Mutations in a minibinder against a FlgD/Vpr Ig-like domain-containing protein

Target, a FlgD/Vpr Ig-like domain-containing protein from Ignavibacteria: MTAPISISSIAFNPIDNELWTSIYTTSTGKDRIYKLDKLTGDTIRIGQTGFNIVTNGIAFDENGNLFGVTGLASQINNLISINTSTGVGTLIGATGLKHLTDIAYLAIKPTSVKSDQSTVPSQYSLKQNYPNPFNPSTTIEFALPVSAKVKVKVYNLLGQTVKVIYDGGKDVGYHKLNWNSDDVNGNSVSSGIYFYELSAAGIDGSEFTQMKKMILIK

Starting binder, 68 residues: MKKYSVFEIDKKTGKITFSKVDDPKKLFFELSEKYPDSKEIDIQKVGENYIIVMPEEDKTFVIIKLEN

Modelled complex:
Amino acid sequence: MTAPISISSIAFNPIDNELWTSIYTTSTGKDRIYKLDKLTGDTIRIGQTGFNIVTNGIAFDENGNLFGVTGLASQINNLISINTSTGVGTLIGATGLKHLTDIAYLAIKPTSVKSDQSTVPSQYSLKQNYPNPFNPSTTIEFALPVSAKVKVKVYNLLGQTVKVIYDGGKDVGYHKLNWNSDDVNGNSVSSGIYFYELSAAGIDGSEFTQMKKMILIK
Amino acid sequence: MKKYSVFEIDKKTGKITFSKVDDPKKLFFELSEKYPDSKEIDIQKVGENYIIVMPEEDKTFVIIKLEN
């Protein structure tokens, strides 16, 4: 079972707006915390977490305390606190979940008592199209945790819009759209690489934008 | 004056390569040309910033909007 939280191993400290990341290096087996200077590219190695395992997501609380979620895809993920001066991690506890990539997932998803909305998404997501490669039609699936204004667009390799597949409101839930490898005029497009983009503006003020590659082979 | 900073993170080695670009969308498409056999490129916008993950290449790109 997968819990695909999309936030990667970066976070901005809300106190000073500095950029932090965790990097697990497979050649050494070390998991390290860094600060990155977004203006110069300078990197400051803070230190090793000490767990010798990937930290899939990091986040700051509002007071500048840094936390991480550790574990490989097949392992029970653990929540750690990370000392911002040394990089050293301290185990807070096991999450009981696998494939966590964002500790905010644990905080955002309080268990809904008596929820019979098991089909209601807990977060936005855009799935890889299927089939991929495709000819001439493919399905694009996405999830909305709230009702939203949605736009789904296809781009070519030059960044030009090929088609707007959907532009309008969609209710909370899971959605499917098809693309038949046509442009805005209904003309068939050539074989090649395209991108599809989901842009969603939720009624709660949330925003989500994600883009994925798809391959047309005629 | 470049508008975005780019950190290319090689997850295999931990090496970080820094550059700057004006248009992150051009980078998205250039990566597809550079790695034509990679089937997955996942690009997420986070505020004014972008994260690109290419799992088959063990690469992550962190793209940070510089001052408005």

The site has two main parts. Binder strands 1, 2 and 5 meet target residues including Ile10, Leu19, Ile23 and Leu36 to Gly41. Binder helix 1 lies against target Leu157, Gly159 and Phe195, while strand 3 pairs with the target strand around Met211. All structures and binding effects are computed, not measured, and may be mistaken.

Trial 1. Per the model, Phe29Arg with Glu40Asp probably impairs recognition severely. No reliable complex emerges. In helix 1, Phe29 packed against target Leu157, Gly159 and Phe195, whereas loop residue Glu40 only grazed target Gln128. A charge in that nonpolar patch is the likelier cause, though neither mutation is isolated.

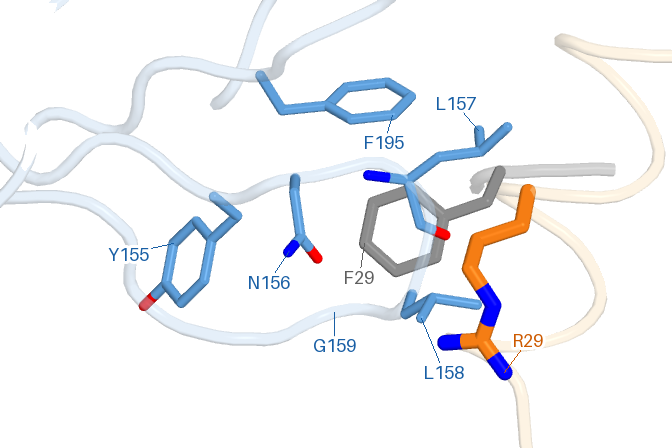
Phe29Arg near target Leu157, Gly159 and Phe195, with the old side chain gray, the new one orange and target residues blue. Only one of the repeated predictions is pictured each time, with dashes for its possible hydrogen bonds; the text counts only contacts that most of the models share.

Trial 2. Swap in Phe29Val and Ile64Leu, and the binder is predicted to be weaker. Val29 keeps target Leu157 but no longer reaches Gly159 or Phe195. On strand 5, Leu64 keeps target Leu19 and Lys38 but loses Phe12. Either loss of packing could be responsible.

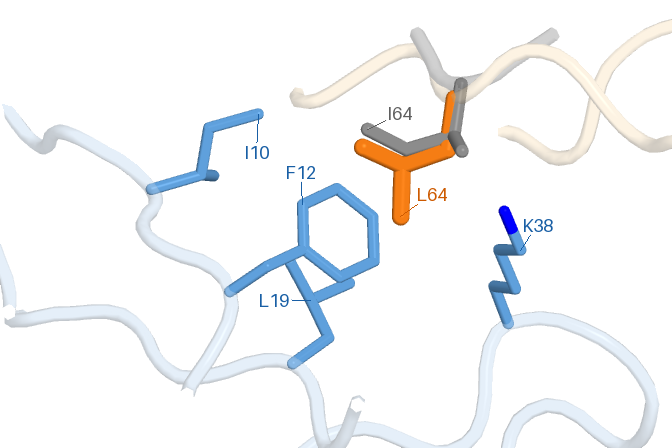
Ile64Leu beside target Phe12, Leu19 and Lys38.

Trial 3. The Ser32Arg, Ile51Val variant has lower computed affinity. Ser32, in helix 1, lay against target Ile193 and Phe195, but arginine finds no lasting contact. The binder shifts, and although Val51 on strand 4 now packs against target Ser9 and Ile10, binder Phe29 leaves its patch. Arginine may be too bulky here.

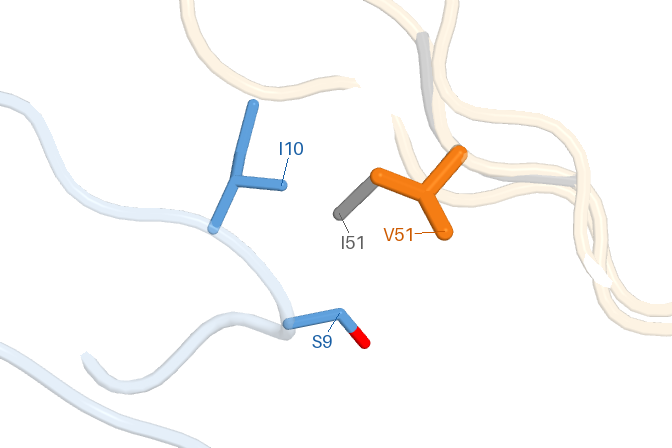
Ile51Val near target Ser9 and Ile10, with the old binder laid onto the new pose.

Trial 4. For Lys12Gln, the predicted verdict is neutral for binding. This loop residue keeps its backbone hydrogen bonding to target Ser27 and extends it. Because the link runs through the binder's main chain, the lysine side chain appears dispensable.

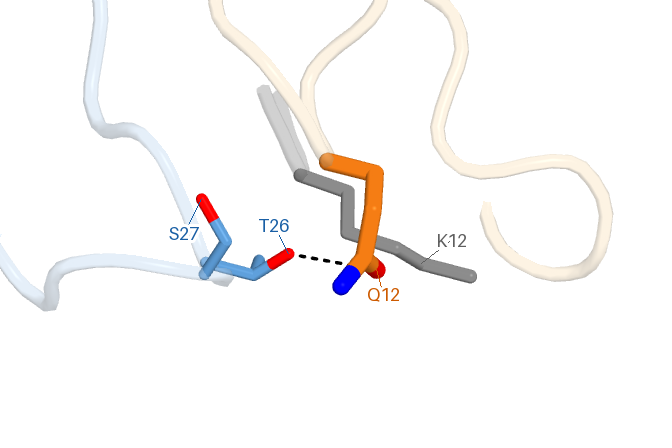
Lys12Gln beside target Thr26 and Ser27.

Trial 5. In the model, Phe29Ile probably impairs recognition. Like valine, isoleucine touches target Leu157 but gives up Gly159 and Phe195. This lone mutation suggests that nonpolar character is not enough at position 29, and that reach or shape also matters.

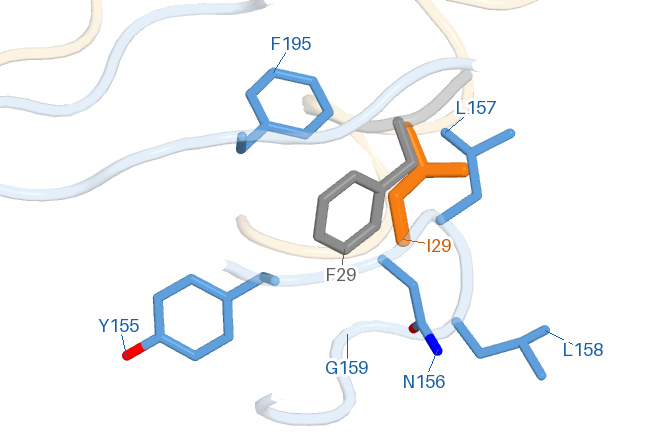
Phe29Ile near target Leu157, Gly159 and Phe195.

Trial 6. With Ile9Tyr and Phe29Leu, the binder is expected to be weaker. Leu29 touches target Leu157 and Leu158, again missing Gly159 and Phe195. On strand 1, Tyr9 trades target Ile23 for Ile7, Ser8 and Ser9, hydrogen bonding to Ser8. The binder also loses Ile16's packing on target Ile23 and Lys12's bond to target Ser27, so both mutations are suspect.

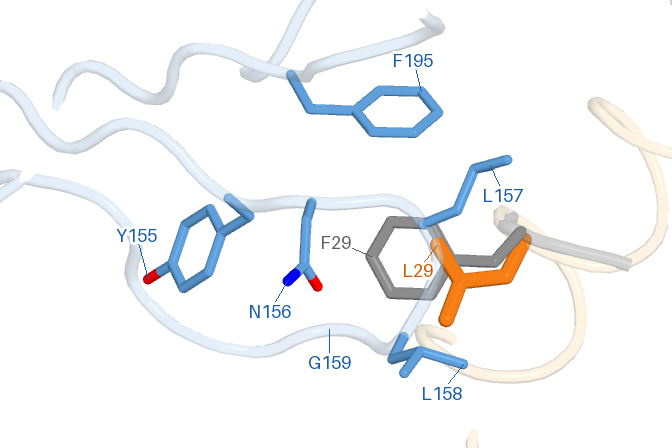
Phe29Leu near target Leu157, Leu158 and Phe195.

Trial 7. Phe7Tyr with Ser32Trp sharply reduces predicted affinity. The model cannot place the binder with confidence. Phe7, on strand 1, rested against target Leu36, Lys38 and Gly41. An added hydroxyl may fit poorly there, or tryptophan may crowd the space that Ser32 occupied.

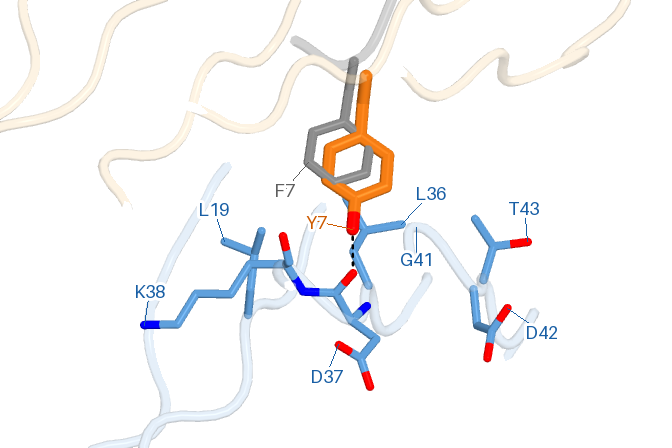
Phe7Tyr near target Leu36, Lys38 and Gly41.

Trial 8. Lys12Leu with Ser32Asp is computed to destabilize binding. Leu12 keeps the backbone link to target Ser27 and packs against it. Asp32 forms a salt bridge with target Lys213 but loses Phe195. Since position 12 tolerated glutamine, the likelier cost is a carboxylate beside nonpolar target Ile193.

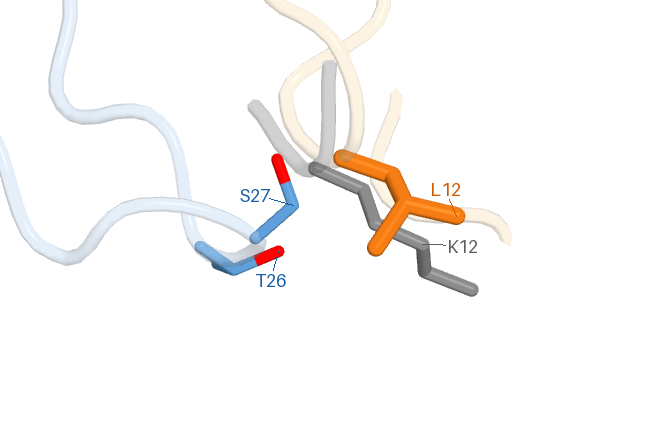
Lys12Leu beside target Thr26 and Ser27.

Trial 9. Per the model, Lys12Val with Gln44Leu probably enhances recognition. On strand 3, Leu44 keeps glutamine's contact with target Gln210 and adds Phe208, a natural partner for a nonpolar side chain. Val12 bonds to target Ser27 much as Gln12 did, which points to Leu44 without proving it, and binder Lys11 gains a hydrogen bond to target Ser8. This variant becomes the best design so far.

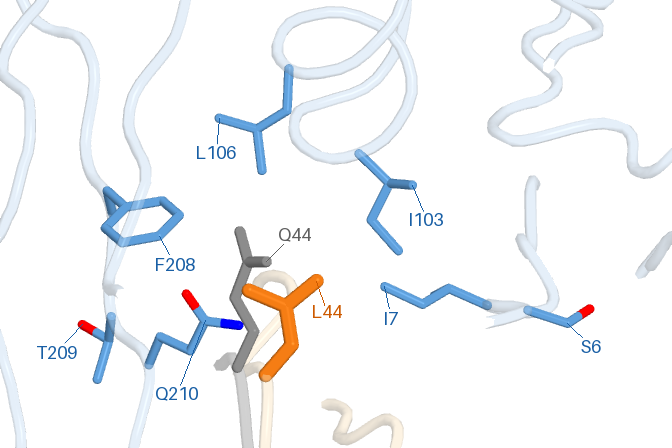
Gln44Leu beside target Phe208 and Gln210.

Trial 10. Introduce Ile9Tyr and Leu44Tyr, and the modelled binder ends up far weaker. Tyr44 hydrogen bonds to target Gln210 but loses Phe208, while Tyr9 again leaves target Ile23 for Ser8 and Ser9. The binder shifts, breaking its loop's backbone bonds to target Thr26 and Ser27. The Ser27 bond has broken in both Tyr9 variants, which suggests that the ring displaces this loop.

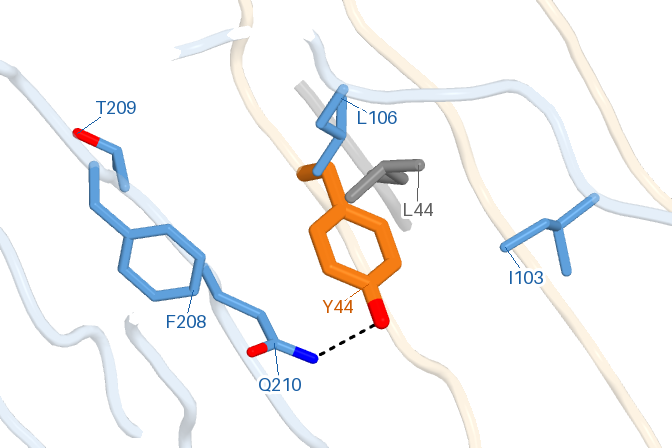
Leu44Tyr beside target Phe208 and Gln210.

Trial 11. Ile43Leu is predicted to increase affinity. This strand 3 residue keeps its backbone pairing with target Met211 but loses its packing against Phe195 and Met211, so the contacts do not explain the gain. Leu43 joins Val12 and Leu44 in the best design so far.

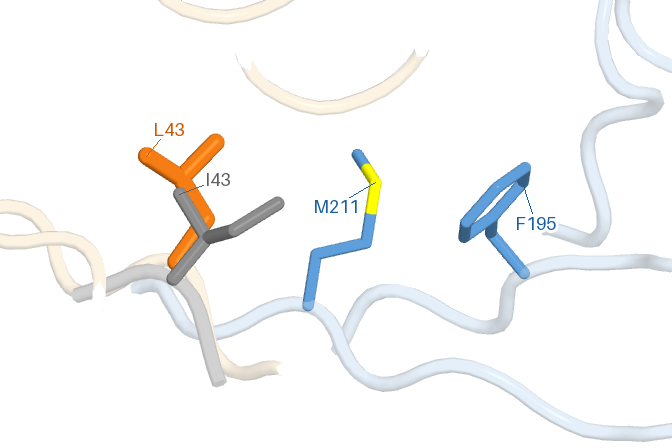
Ile43Leu near target Phe195 and Met211.

Trial 12. For Phe29Met with Val53Lys, the computed verdict is stabilizing. Phe29 by now touches target Gly159, Phe195 and Met211, and methionine keeps these while adding Tyr155. Its long, flexible chain may reach where the branched residues did not. Position 53, on strand 4, has no persistent target contact before or after, though its contribution cannot be excluded. Both mutations are carried forward.

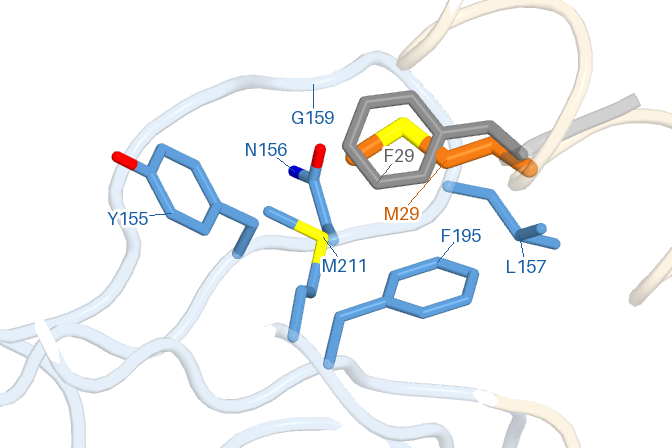
Phe29Met among target Tyr155, Gly159, Phe195 and Met211.

Trial 13. In the model, Lys11Glu with Lys25Arg probably leaves recognition intact. Loop residue 11 keeps its backbone bond to target Thr26 despite the charge reversal. In helix 1, Arg25 preserves the salt bridge to target Glu197, though not the packing on Met211. Neither mutation is kept.

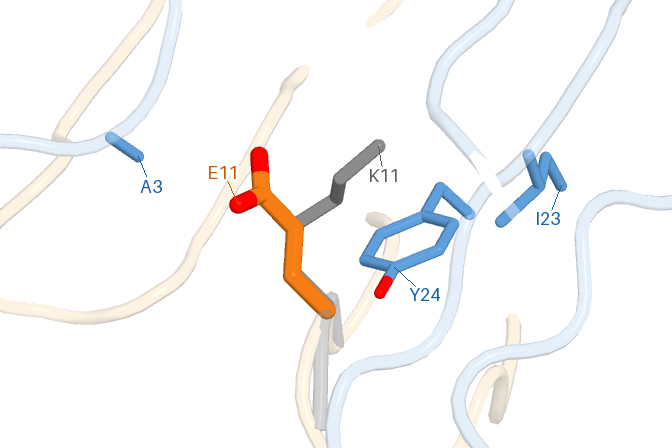
Lys11Glu near target Ile23 and Tyr24.

Trial 14. Swap in Val62Phe, and predicted binding stays about level with the best design so far. On strand 5, the ring adds target Ser9 and Thr21 to the existing Ile10 contact, but binder Ile64 loses target Phe12. The changes may cancel, and valine stays.

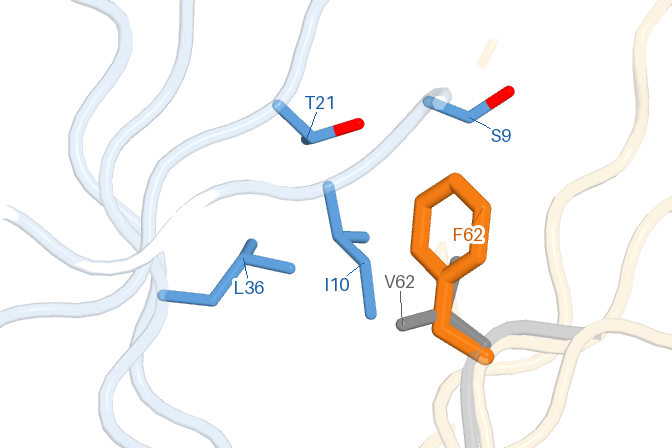
Val62Phe near target Ser9, Ile10 and Thr21.

Trial 15. The Phe28Tyr, Glu33Asp variant is affinity-neutral in the prediction. In helix 1, Tyr28 still packs on target Phe195 and Met211, and exchanges the Lys212 contact for hydrogen bonds to the backbone of Met211 and Lys213. Asp33 keeps target Leu157, while binder Pro36 loses its bond to target Lys213. The new bonds may only offset the losses, and neither mutation is adopted.

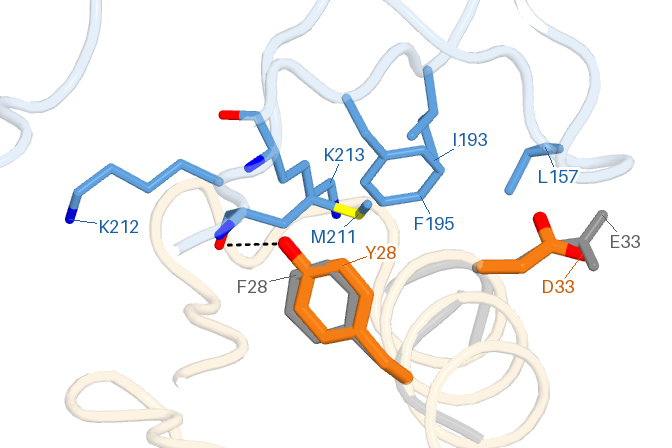
Phe28Tyr and Glu33Asp near target Leu157, Phe195, Met211 and Lys213.

Trial 16. Phe7Met with Lys20Tyr is predicted to destabilize binding. Met7 touches the same target residues as phenylalanine, but Tyr20 on strand 2 drops lysine's hydrogen bond to the backbone of target Leu39. Binder Ser5, Ile9 and Lys11 also lose their contacts with target Lys38, Ile23 and Thr26, respectively. Either mutation could loosen this side of the interface.

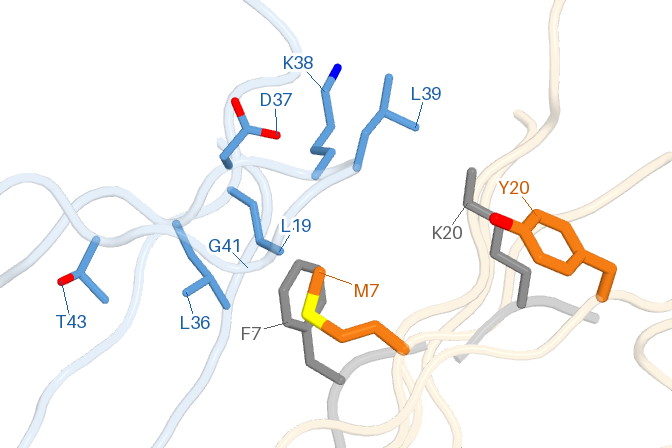
Phe7Met and Lys20Tyr near target Leu36, Lys38, Leu39 and Gly41.

The best design overall comes from trial 12 and carries Lys12Val, Phe29Met, Ile43Leu, Gln44Leu and Val53Lys. It is predicted to bind far better than the start, with a confidently modelled interface.

Final binder: MKKYSVFEIDKVTGKITFSKVDDPKKLFMELSEKYPDSKEIDLLKVGENYIIKMPEEDKTFVIIKLEN

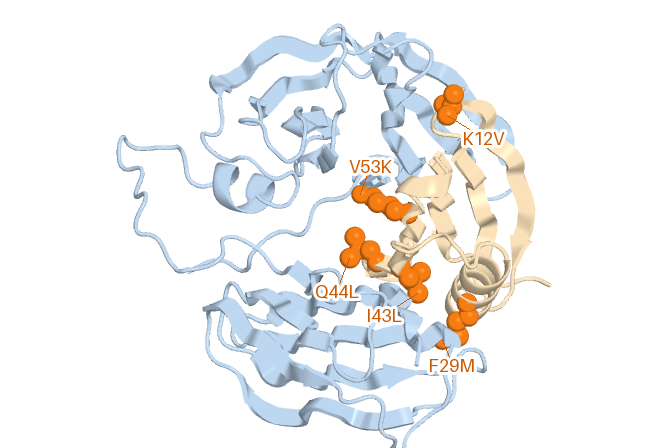
The final complex, with the target pale blue, the binder pale orange and side chains that differ from the start as orange spheres.

Against this target, the predictions favor a long nonpolar side chain at binder position 29 that reaches target Gly159 and Phe195, next to an aromatic ring at 28, a small serine at 32 and a positive charge at 25 facing target Glu197. They favor strand 3 paired with the target backbone from Thr209 to Lys213, with leucine at binder positions 43 and 44, the latter covering target Phe208. Across the site, the favored designs retain binder Phe7, Ile9, Lys20 and Ile64, along with the backbone bonds from loop positions 11 and 12, where side chains can vary.

The predictions disfavor branched aliphatic residues or arginine at binder position 29, bulky or charged residues at 32, and tyrosine at 9 or 44. Most of these were tried only in pairs, so the individual assignments remain inferences.